The target is a histidine kinase from the PVC group.

Target sequence: MSTVGKLLSIKGVDVLTTHPEETVFAAIGRMAEKGAGSLMVVDAEGKLVGVVSERDCVRKVVLKEKNPKTTLVKEIMSTALTVVSPSTAIEECMALMTQKRIRHLPVLEKNQLMGVISIGDVVKFMVSEKDFIIKNLEQYIFGA

Starting binder sequence: MEKEEKFKEQIDILAEIFDDGDGEEFSSEMIEPIKDILLALKYGDLENYNEAFERVKELAEKPQ

A model of the two together, with the target as the first chain:
């Protein structure tokens, strides 16, 4: 059975983060610098407390005419998160992402952020797990 | 070799399209093609994969 833990062992655990007391301005800067549309929000103990996105910044700060240099991430972040554990099956991740229309699943173990998986990560992982099947199909296609 | 490399390139294109966005939600139009890609890969269904891949590319080329 293919699990989130196995995927993370192959992908790595690189996660773009911020903290709840960071200003929205600084968070936008980090998103721009890293080319990312969102950041995981972790507290000083490494506990996941939210997710903040460029869309949040536009809708909850810019359109509300708030000052991003004084507005804090915790004031606009999403806190109703869908999370998984290292033991979660990849098929369950696929269902969660498509049913809830979400791009990322944070991976928690004992309230610690262990990593994040995306749809792209799942696609690449499934191809690597199916190398045998893909090679057999290629042999069939090329076997004239 | 060449077809294996082209398939790997397609997978990278899909990952970039699926992970590119300004928020945490996919558009409603992208949900069905995403499901089709994932199921086709799970079951090794090359015909459905090819159809879904073209659909994803078409949607990614449209202004949203």
């Amino acid at each position: 059975m293919s699990t989130v833990g196995k995927l993370l062992s192959i992908k790595g655990v690189d996660v773009l983060t911020t903290h709840p007391e960071e200003t929205v301005f600084a968070a936008i800067g980090r998103m721009a610098e890293k080319g990312a549309g969102s950041l995981m929000v972790v507290d000083a103990e490494g506990k996941l407390v939210g997710v903040v996105s460029e869309r949040d910044c536009v809708r909850k700060v810019v359109l509300k005419e708030k000052n991003p240099k004084t507005t804090l991430v915790k004031e606009i972040m999403s806190t109703a998160l869908t999370v998984v554990s290292p033991s979660t099956a990849i098929e369950e991740c696929m269902a969660l992402m498509t049913q809830k229309r979400i791009r990322h699943l944070p991976v928690l173990e004992k309230n610690q952020l262990m990593g994040v998986i995306s749809i792209g990560d799942v696609v690449k992982f499934m191809v690597s797990e199916k190398d045998f099947i893909i090679k057999n199909l290629e042999q069939y296609i090329f076997g004239a | 070799m060449e077809k294996e490399e082209k398939f790997k390139e397609q997978i990278d294109i899909l990952a970039e399209i699926f992970d590119d966005g300004d928020g945490e939600e996919f558009s409603s139009e992208m949900i069905e093609p995403i499901k089709d890609i994932l199921l086709a890969l799970k079951y090794g269904d090359l015909e459905n994969y090819n159809e879904a891949f073209e659909r994803v590319k078409e949607l990614a080329e449209k202004p949203q």

All structures and binding outcomes here are computed, not measured.

## Round 1

Q: The starting binder is the first reference, meaning the best design so far. Its Asp19 hydrogen-bonds to target Ser118 and Gly120, Glu24 to target Ser38 and His104, and the Glu25 backbone to target Arg103. What happens with lysine in place of Asp19, arginine in place of Glu24 and glutamine in place of Glu25?

A: Predicted affinity falls sharply, so the changes are dropped. No reliable pose emerges. Long, positive side chains probably cannot reproduce the acids' hydrogen bonds.

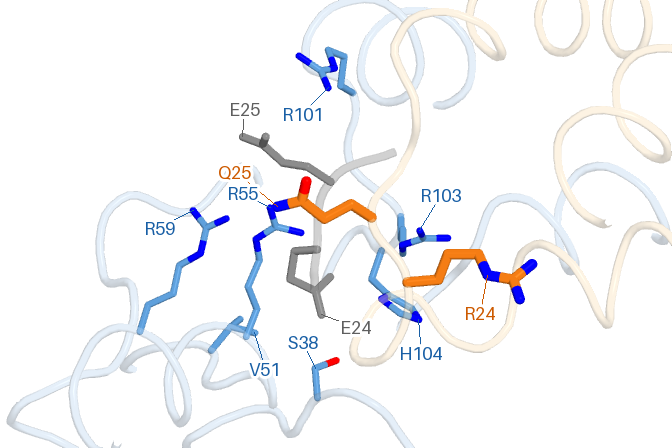
Arginine in place of Glu24 and glutamine in place of Glu25, overlaid on the reference pose, with old side chains gray, new ones orange and target residues, including Ser38, Arg103 and His104, blue. Throughout, dashed lines are the polar contacts of just the one model drawn; only those that persist from model to model count as bonds in the text.

## Round 2

Q: Binder Phe26 lies against target Arg101, Ile102, Arg103 and Ile119, Lys42 meets target Glu91 and Met126, and Leu46 grazes target Ile141. How does the design fare with tryptophan in place of Phe26, arginine in place of Lys42 and isoleucine in place of Leu46?

A: It is a poorer predicted binder. The tryptophan adds a hydrogen bond to the target's Ile102 backbone, the arginine forms a salt bridge with Glu91 but leaves Met126, and the isoleucine has no stable contact. The added polar bonds may not repay the lost packing.

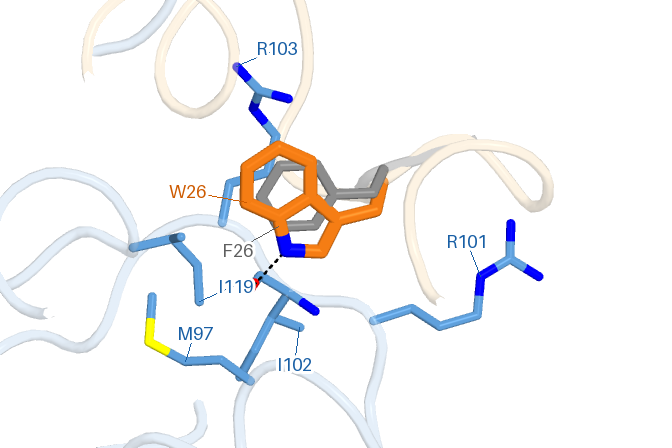
Tryptophan in place of Phe26, near target Arg101, Ile102 and Ile119.

## Round 3

Q: In the binder's first helix, Ile11, Ala15 and Phe18 together cover target Ile119, Gly120, Val123, Lys124 and Val127. What follows from methionine in place of Ile11, valine in place of Ala15 and serine in place of Phe18?

A: Predicted affinity decreases greatly, and the binder cannot be placed with confidence. Serine probably leaves a hydrophobic patch uncovered, while valine may crowd the target helix at Gly120.

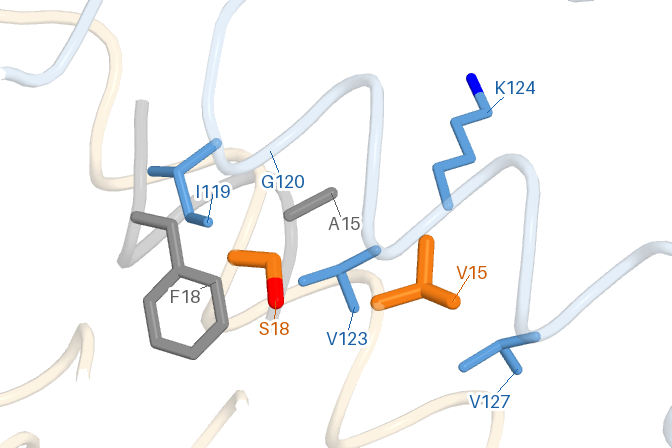
Serine in place of Phe18 and valine in place of Ala15, near target Ile119, Gly120 and Val123.

## Round 4

Q: Binder Asp12 brushes target Lys124, Ala15 sits against target Gly120 and Lys124, and Lys35 rests on target Thr98. What about glutamate in place of Asp12, proline in place of Ala15 and arginine in place of Lys35?

A: This is a much poorer predicted binder, with no dependable pose. Proline is the likeliest cause, since it lacks the backbone hydrogen that a helix needs, but it is not tested alone.

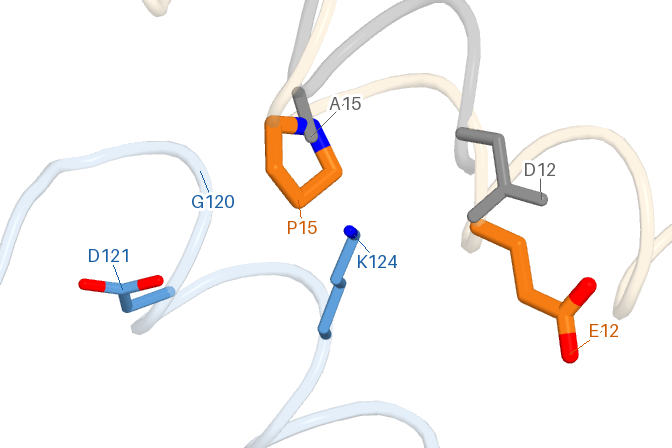
Proline in place of Ala15 and glutamate in place of Asp12, overlaid on the reference pose near target Gly120 and Lys124.

## Round 5

Q: Binder Phe18 covers target Ile119 and Val123, the Glu25 backbone bonds to target Arg103, and Leu38 touches target Met94. What is the effect of lysine in place of Phe18, serine in place of Glu25 and isoleucine in place of Leu38?

A: Predicted affinity falls steeply. The pose is too uncertain to show contacts, but burying lysine's charge against hydrophobic residues would plausibly be costly.

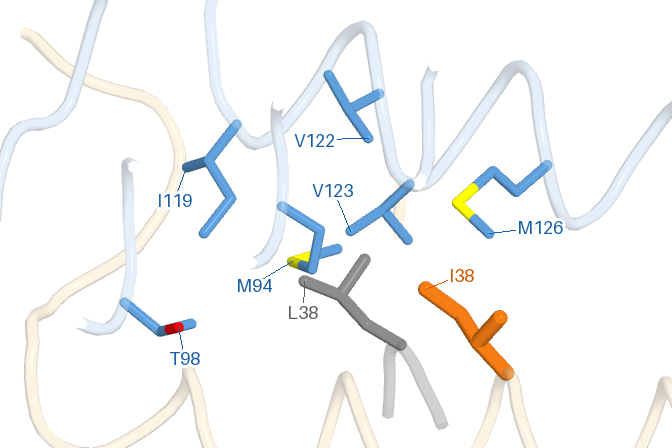
Isoleucine in place of Leu38, near target Met94, Val122 and Met126.

## Round 6

Q: Binder Ile11, Phe18 and Leu41 surround target Val123 and reach its helical neighbors. What comes of glycine in place of Ile11, methionine in place of Phe18 and phenylalanine in place of Leu41?

A: Predicted affinity decreases. The methionine and phenylalanine keep the old partners, but the glycine hardly reaches the target. Binder Leu14 gains a contact with target Val123, while binder Phe7, Ile34 and Lys42 lose packing. Glycine may leave a gap and loosen the helix.

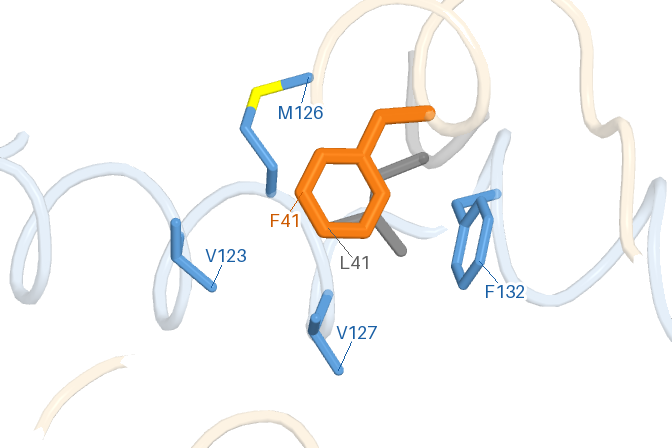
Phenylalanine in place of Leu41, near target Val123, Met126 and Val127.

## Round 7

Q: Binder Glu4 lies near the like-charged target Glu138, Asp19 bonds to target Ser118 and Gly120, and Lys42 touches target Glu91 and Met126. What happens with methionine in place of Glu4, glutamate in place of Asp19 and isoleucine in place of Lys42?

A: The variant is a far poorer predicted binder and finds no convincing pose. Glutamate keeps aspartate's charge but may be too long for the same hydrogen bonds. Losing the lysine beside target Glu91 could also matter.

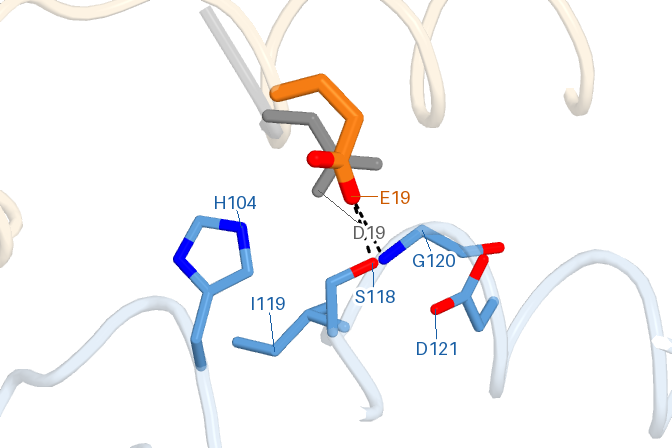
Glutamate in place of Asp19, near target Ser118, Gly120 and Asp121.

## Round 8

Q: Binder Lys8 has no stable target contact, Ile31 leans on target Arg101, and Leu46 grazes target Ile141. How does the design respond to tyrosine in place of Lys8, alanine in place of Ile31 and alanine in place of Leu46?

A: Predicted affinity rises, and all three changes enter the reference. Tyr8 lies against target Val127, Ala31 still touches target Arg101, and Ala46 has no consistent partner in this model. The binder's Glu25 backbone switches from target Arg103 to Arg55, and its Asp20 backbone releases Arg103. Tyrosine's added hydrophobic coverage is a plausible cause, though the alanines may contribute.

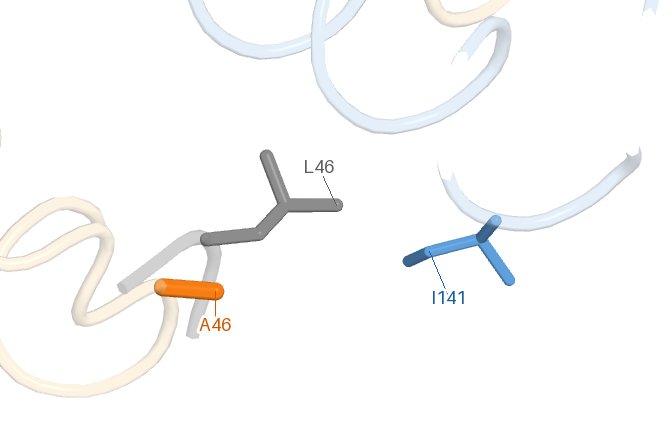
Alanine in place of Leu46, near target Ile141.

## Round 9

Q: Binder Ile34 touches target Ile119, Lys35 touches target Thr98, and the binder's own Glu54 has no lasting target contact. What about leucine in place of Ile34, glutamine in place of Lys35 and lysine in place of Glu54?

A: This is a better predicted binder and becomes the reference. Leu34 reaches both target Thr98 and Ile119, Gln35 stays on Thr98, and Lys54 remains without a partner. Binder Asp12 gains a salt bridge to target Lys124, and Asp19 a hydrogen bond to the target's Ile119 backbone, although binder Ala15 and Phe18 lose some packing. The changes together may seat the helices more favorably.

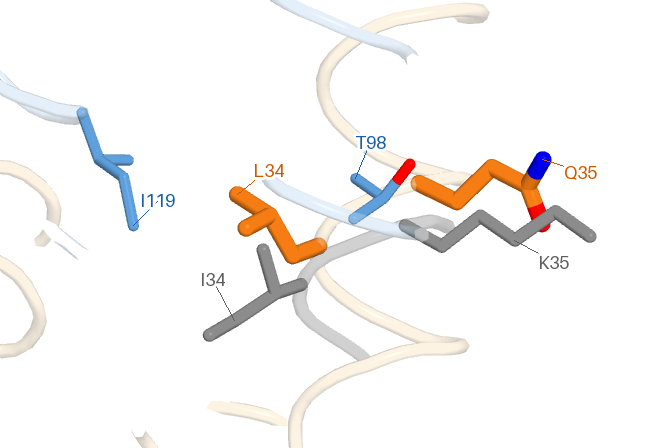
Leucine in place of Ile34 and glutamine in place of Lys35, near target Thr98 and Ile119.

## Round 10

Q: Binder Phe7 now touches target Val127, Ile134, Glu138 and Phe142. Asp19 bonds to target Ser118, Ile119 and Gly120, and Glu24 to target Ser38 and His104. What follows from leucine in place of Phe7, threonine in place of Asp19 and methionine in place of Glu24?

A: Predicted affinity decreases sharply. On the target, the leucine reaches only Ile134 and Glu138, the threonine bonds only to Gly120, and the methionine loses the bonds to Ser38 and His104. Thinner packing and a weakened polar network probably both contribute.

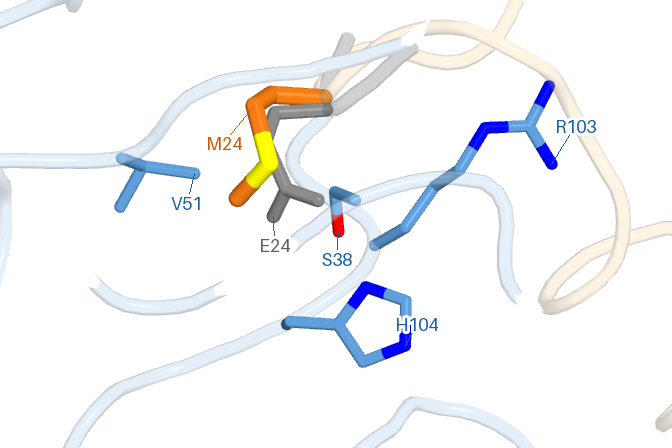
Methionine in place of Glu24, near target Ser38, Val51 and His104.

## Round 11

Q: Binder Tyr8 touches target Val127 and bonds to Asp131. Asp22 pairs with the target backbone at Glu54 and Arg55 and forms a salt bridge with Arg55, while Gly44 skims target Ile133 and Leu137. What happens with leucine in place of Tyr8, glutamate in place of Asp22 and arginine in place of Gly44?

A: The result is a much poorer predicted binder. Leu8 loses steady contact, and Glu22 only brushes target Arg55 and Arg103, suggesting that the loop's fit depends on length as well as charge. Arg44 meets target Phe132, apparently too little to compensate.

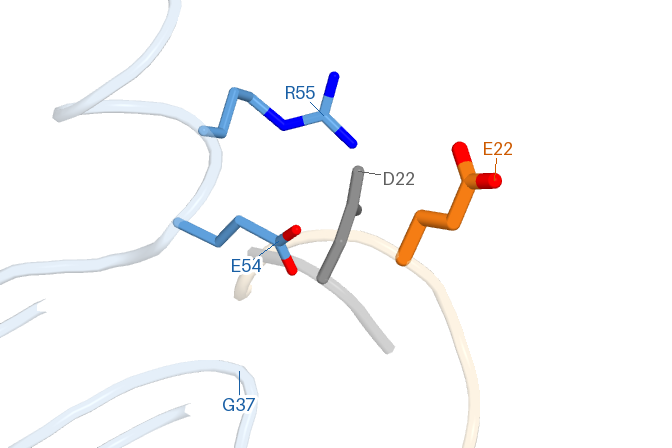
Glutamate in place of Asp22, near target Gly37, Glu54 and Arg55.

## Round 12

Q: Binder Asp12 and Asp22 form salt bridges with target Lys124 and Arg55 respectively, and the Gly23 backbone bonds to target Arg103. What comes of glutamate in place of Asp12, histidine in place of Asp22 and glutamate in place of Gly23?

A: Predicted affinity falls. Glu12 keeps its bridge, His22 hydrogen-bonds to target Glu54 but loses the Arg55 bridge, and Glu23 gains one with target Arg103. The lost bridge, or the loss of glycine's backbone freedom, may outweigh the gains.

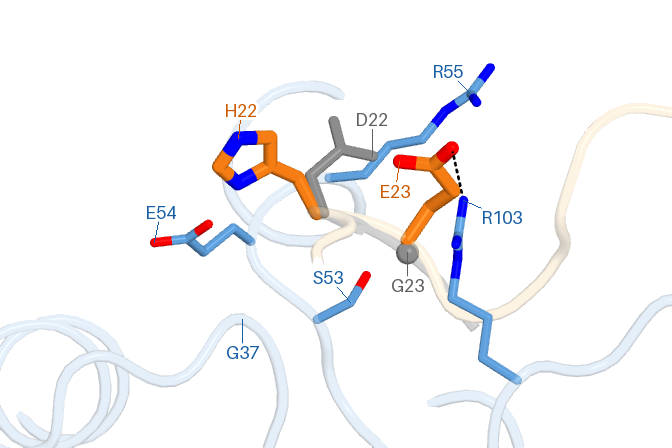
Histidine in place of Asp22 and glutamate in place of Gly23, near target Glu54, Arg55 and Arg103.

## Round 13

Q: Binder Lys3 rests on target Phe142, Ile17 grazes target Arg103, and Glu25 now forms a salt bridge with target Arg101. What is the effect of arginine in place of Lys3, phenylalanine in place of Ile17 and arginine in place of Glu25?

A: Predicted affinity falls far below that of the reference, and no trustworthy pose remains. One likely cause is repulsion between binder Arg25 and target Arg55, Arg101 and Arg103.

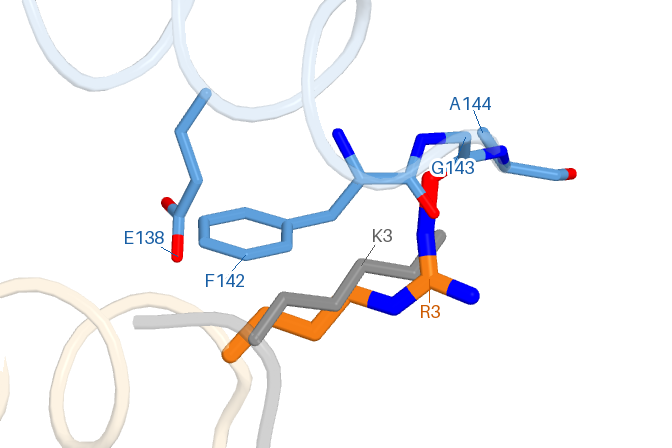
Arginine in place of Lys3, near target Glu138 and Phe142.

## Round 14

Q: Binder Ala40 and Asp45 lightly touch target Leu137, and Asn50 skims target Ile141. How does the design fare with phenylalanine in place of Ala40, methionine in place of Asp45 and tyrosine in place of Asn50?

A: It is a poorer predicted binder. Both rings merely brush target Tyr140, and the methionine finds no stable partner. Binder Asp12 and Asp19 lose their bonds to target Lys124 and Ile119 respectively, a distant effect that the local contacts do not explain.

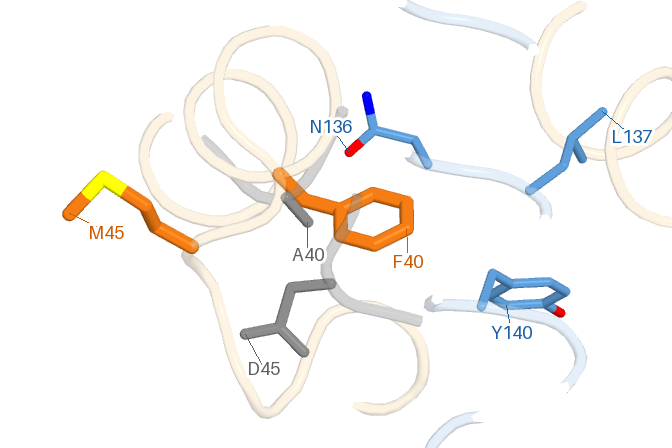
Phenylalanine in place of Ala40 and methionine in place of Asp45, near target Leu137 and Tyr140.

## Round 15

Q: Binder Ile11 covers target Val123, Lys124 and Val127, Phe18 touches target Ile119, and Phe26 nestles among target Met97, Arg101, Ile102, Arg103 and Ile119. What about valine in place of Ile11, leucine in place of Phe18 and tryptophan in place of Phe26?

A: Predicted affinity decreases greatly. Val11 keeps only target Val127, while Leu18 retains the old contacts. Trp26 again bonds to target Ile102 but loses Met97 and a hydrogen bond to Arg101. Binder Phe7, Asp12 and Asp19 also lose contacts. These sites seem sensitive to shape even when the chemistry is conserved.

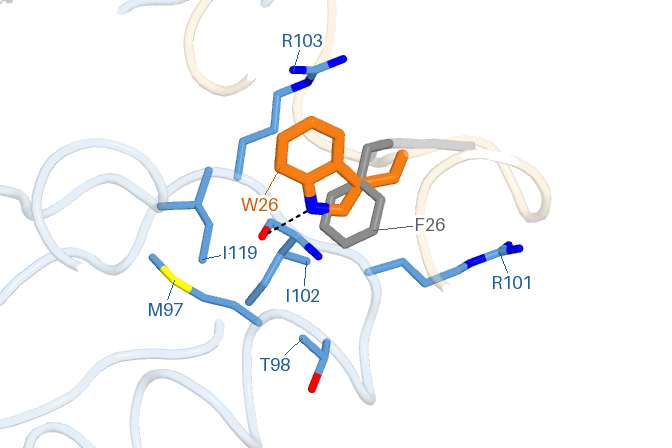
Tryptophan in place of Phe26, near target Met97, Arg101 and Ile102.

## Round 16

Q: Binder Ile17 grazes target Arg103, Glu24 lies on target Val51 and bonds to Ser38 and His104, and Gln35 touches target Thr98. What happens with valine in place of Ile17, aspartate in place of Glu24 and methionine in place of Gln35?

A: Predicted affinity decreases. Val17 gains a backbone bond to target Arg103 and Met35 stays on target Thr98, but Asp24 keeps only its backbone pairing with Arg103. Aspartate is probably too short to reach glutamate's other partners.

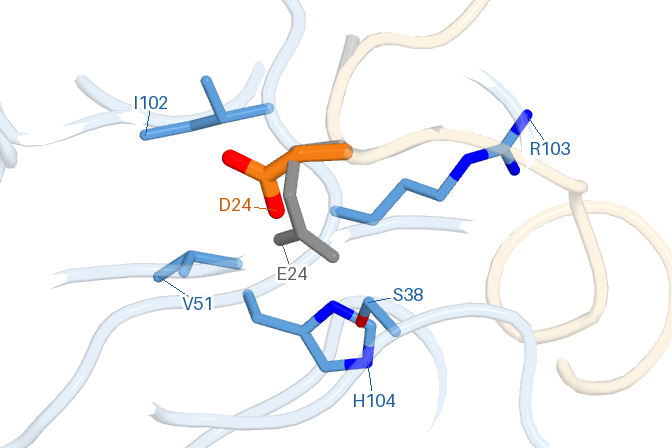
Aspartate in place of Glu24, near target Ser38, Val51 and His104.

## What the target wants

The best design is the reference from round 9, a far better predicted binder than the start. It carries Tyr8, Ala31 and Ala46 from round 8, and Leu34, Gln35 and Lys54 from round 9.

Final binder sequence: MEKEEKFYEQIDILAEIFDDGDGEEFSSEMAEPLQDILLALKYGDAENYNEAFKRVKELAEKPQ

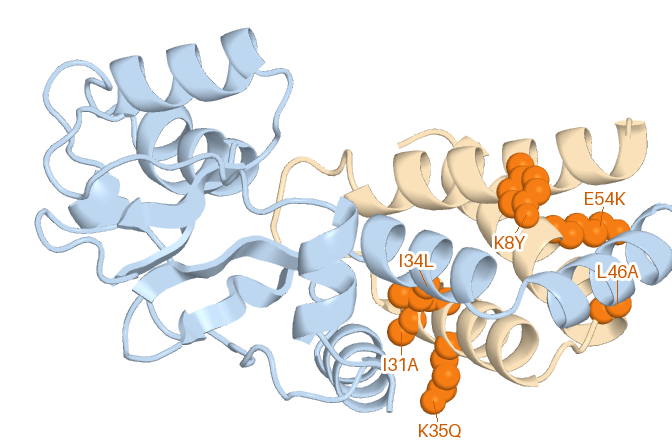
The final complex, with the target pale blue, the binder pale orange and side chains that differ from the start as orange spheres.

Because changes always come in groups, preferences at single positions are inferences. The predictions favor hydrophobic coverage of target Ile119, Val123 and Val127, supplied by aromatic rings at binder positions 7, 8 and 18 and isoleucine at 11, with a small alanine at 15 facing target Gly120. They also favor binder Phe26 between target Met97, Arg101 and Ile119, and leucines at 34, 38 and 41 against target Thr98, Met94 and Val127.

Beside this surface, the predictions favor acids of the right length: binder Asp19 at target Ser118 and the adjoining backbone, Asp22 at target Arg55, Glu24 at target Ser38 and His104, and Glu25 at target Arg101. Either acid at binder position 12 can pair with target Lys124.

They disfavor positive charges in the binder's acidic stretch, exchanging aspartate and glutamate at 19, 22 or 24, polar residues at 18, tryptophan at 26, proline or glycine within the first helix, and added bulk at the rim that hardly reaches the target.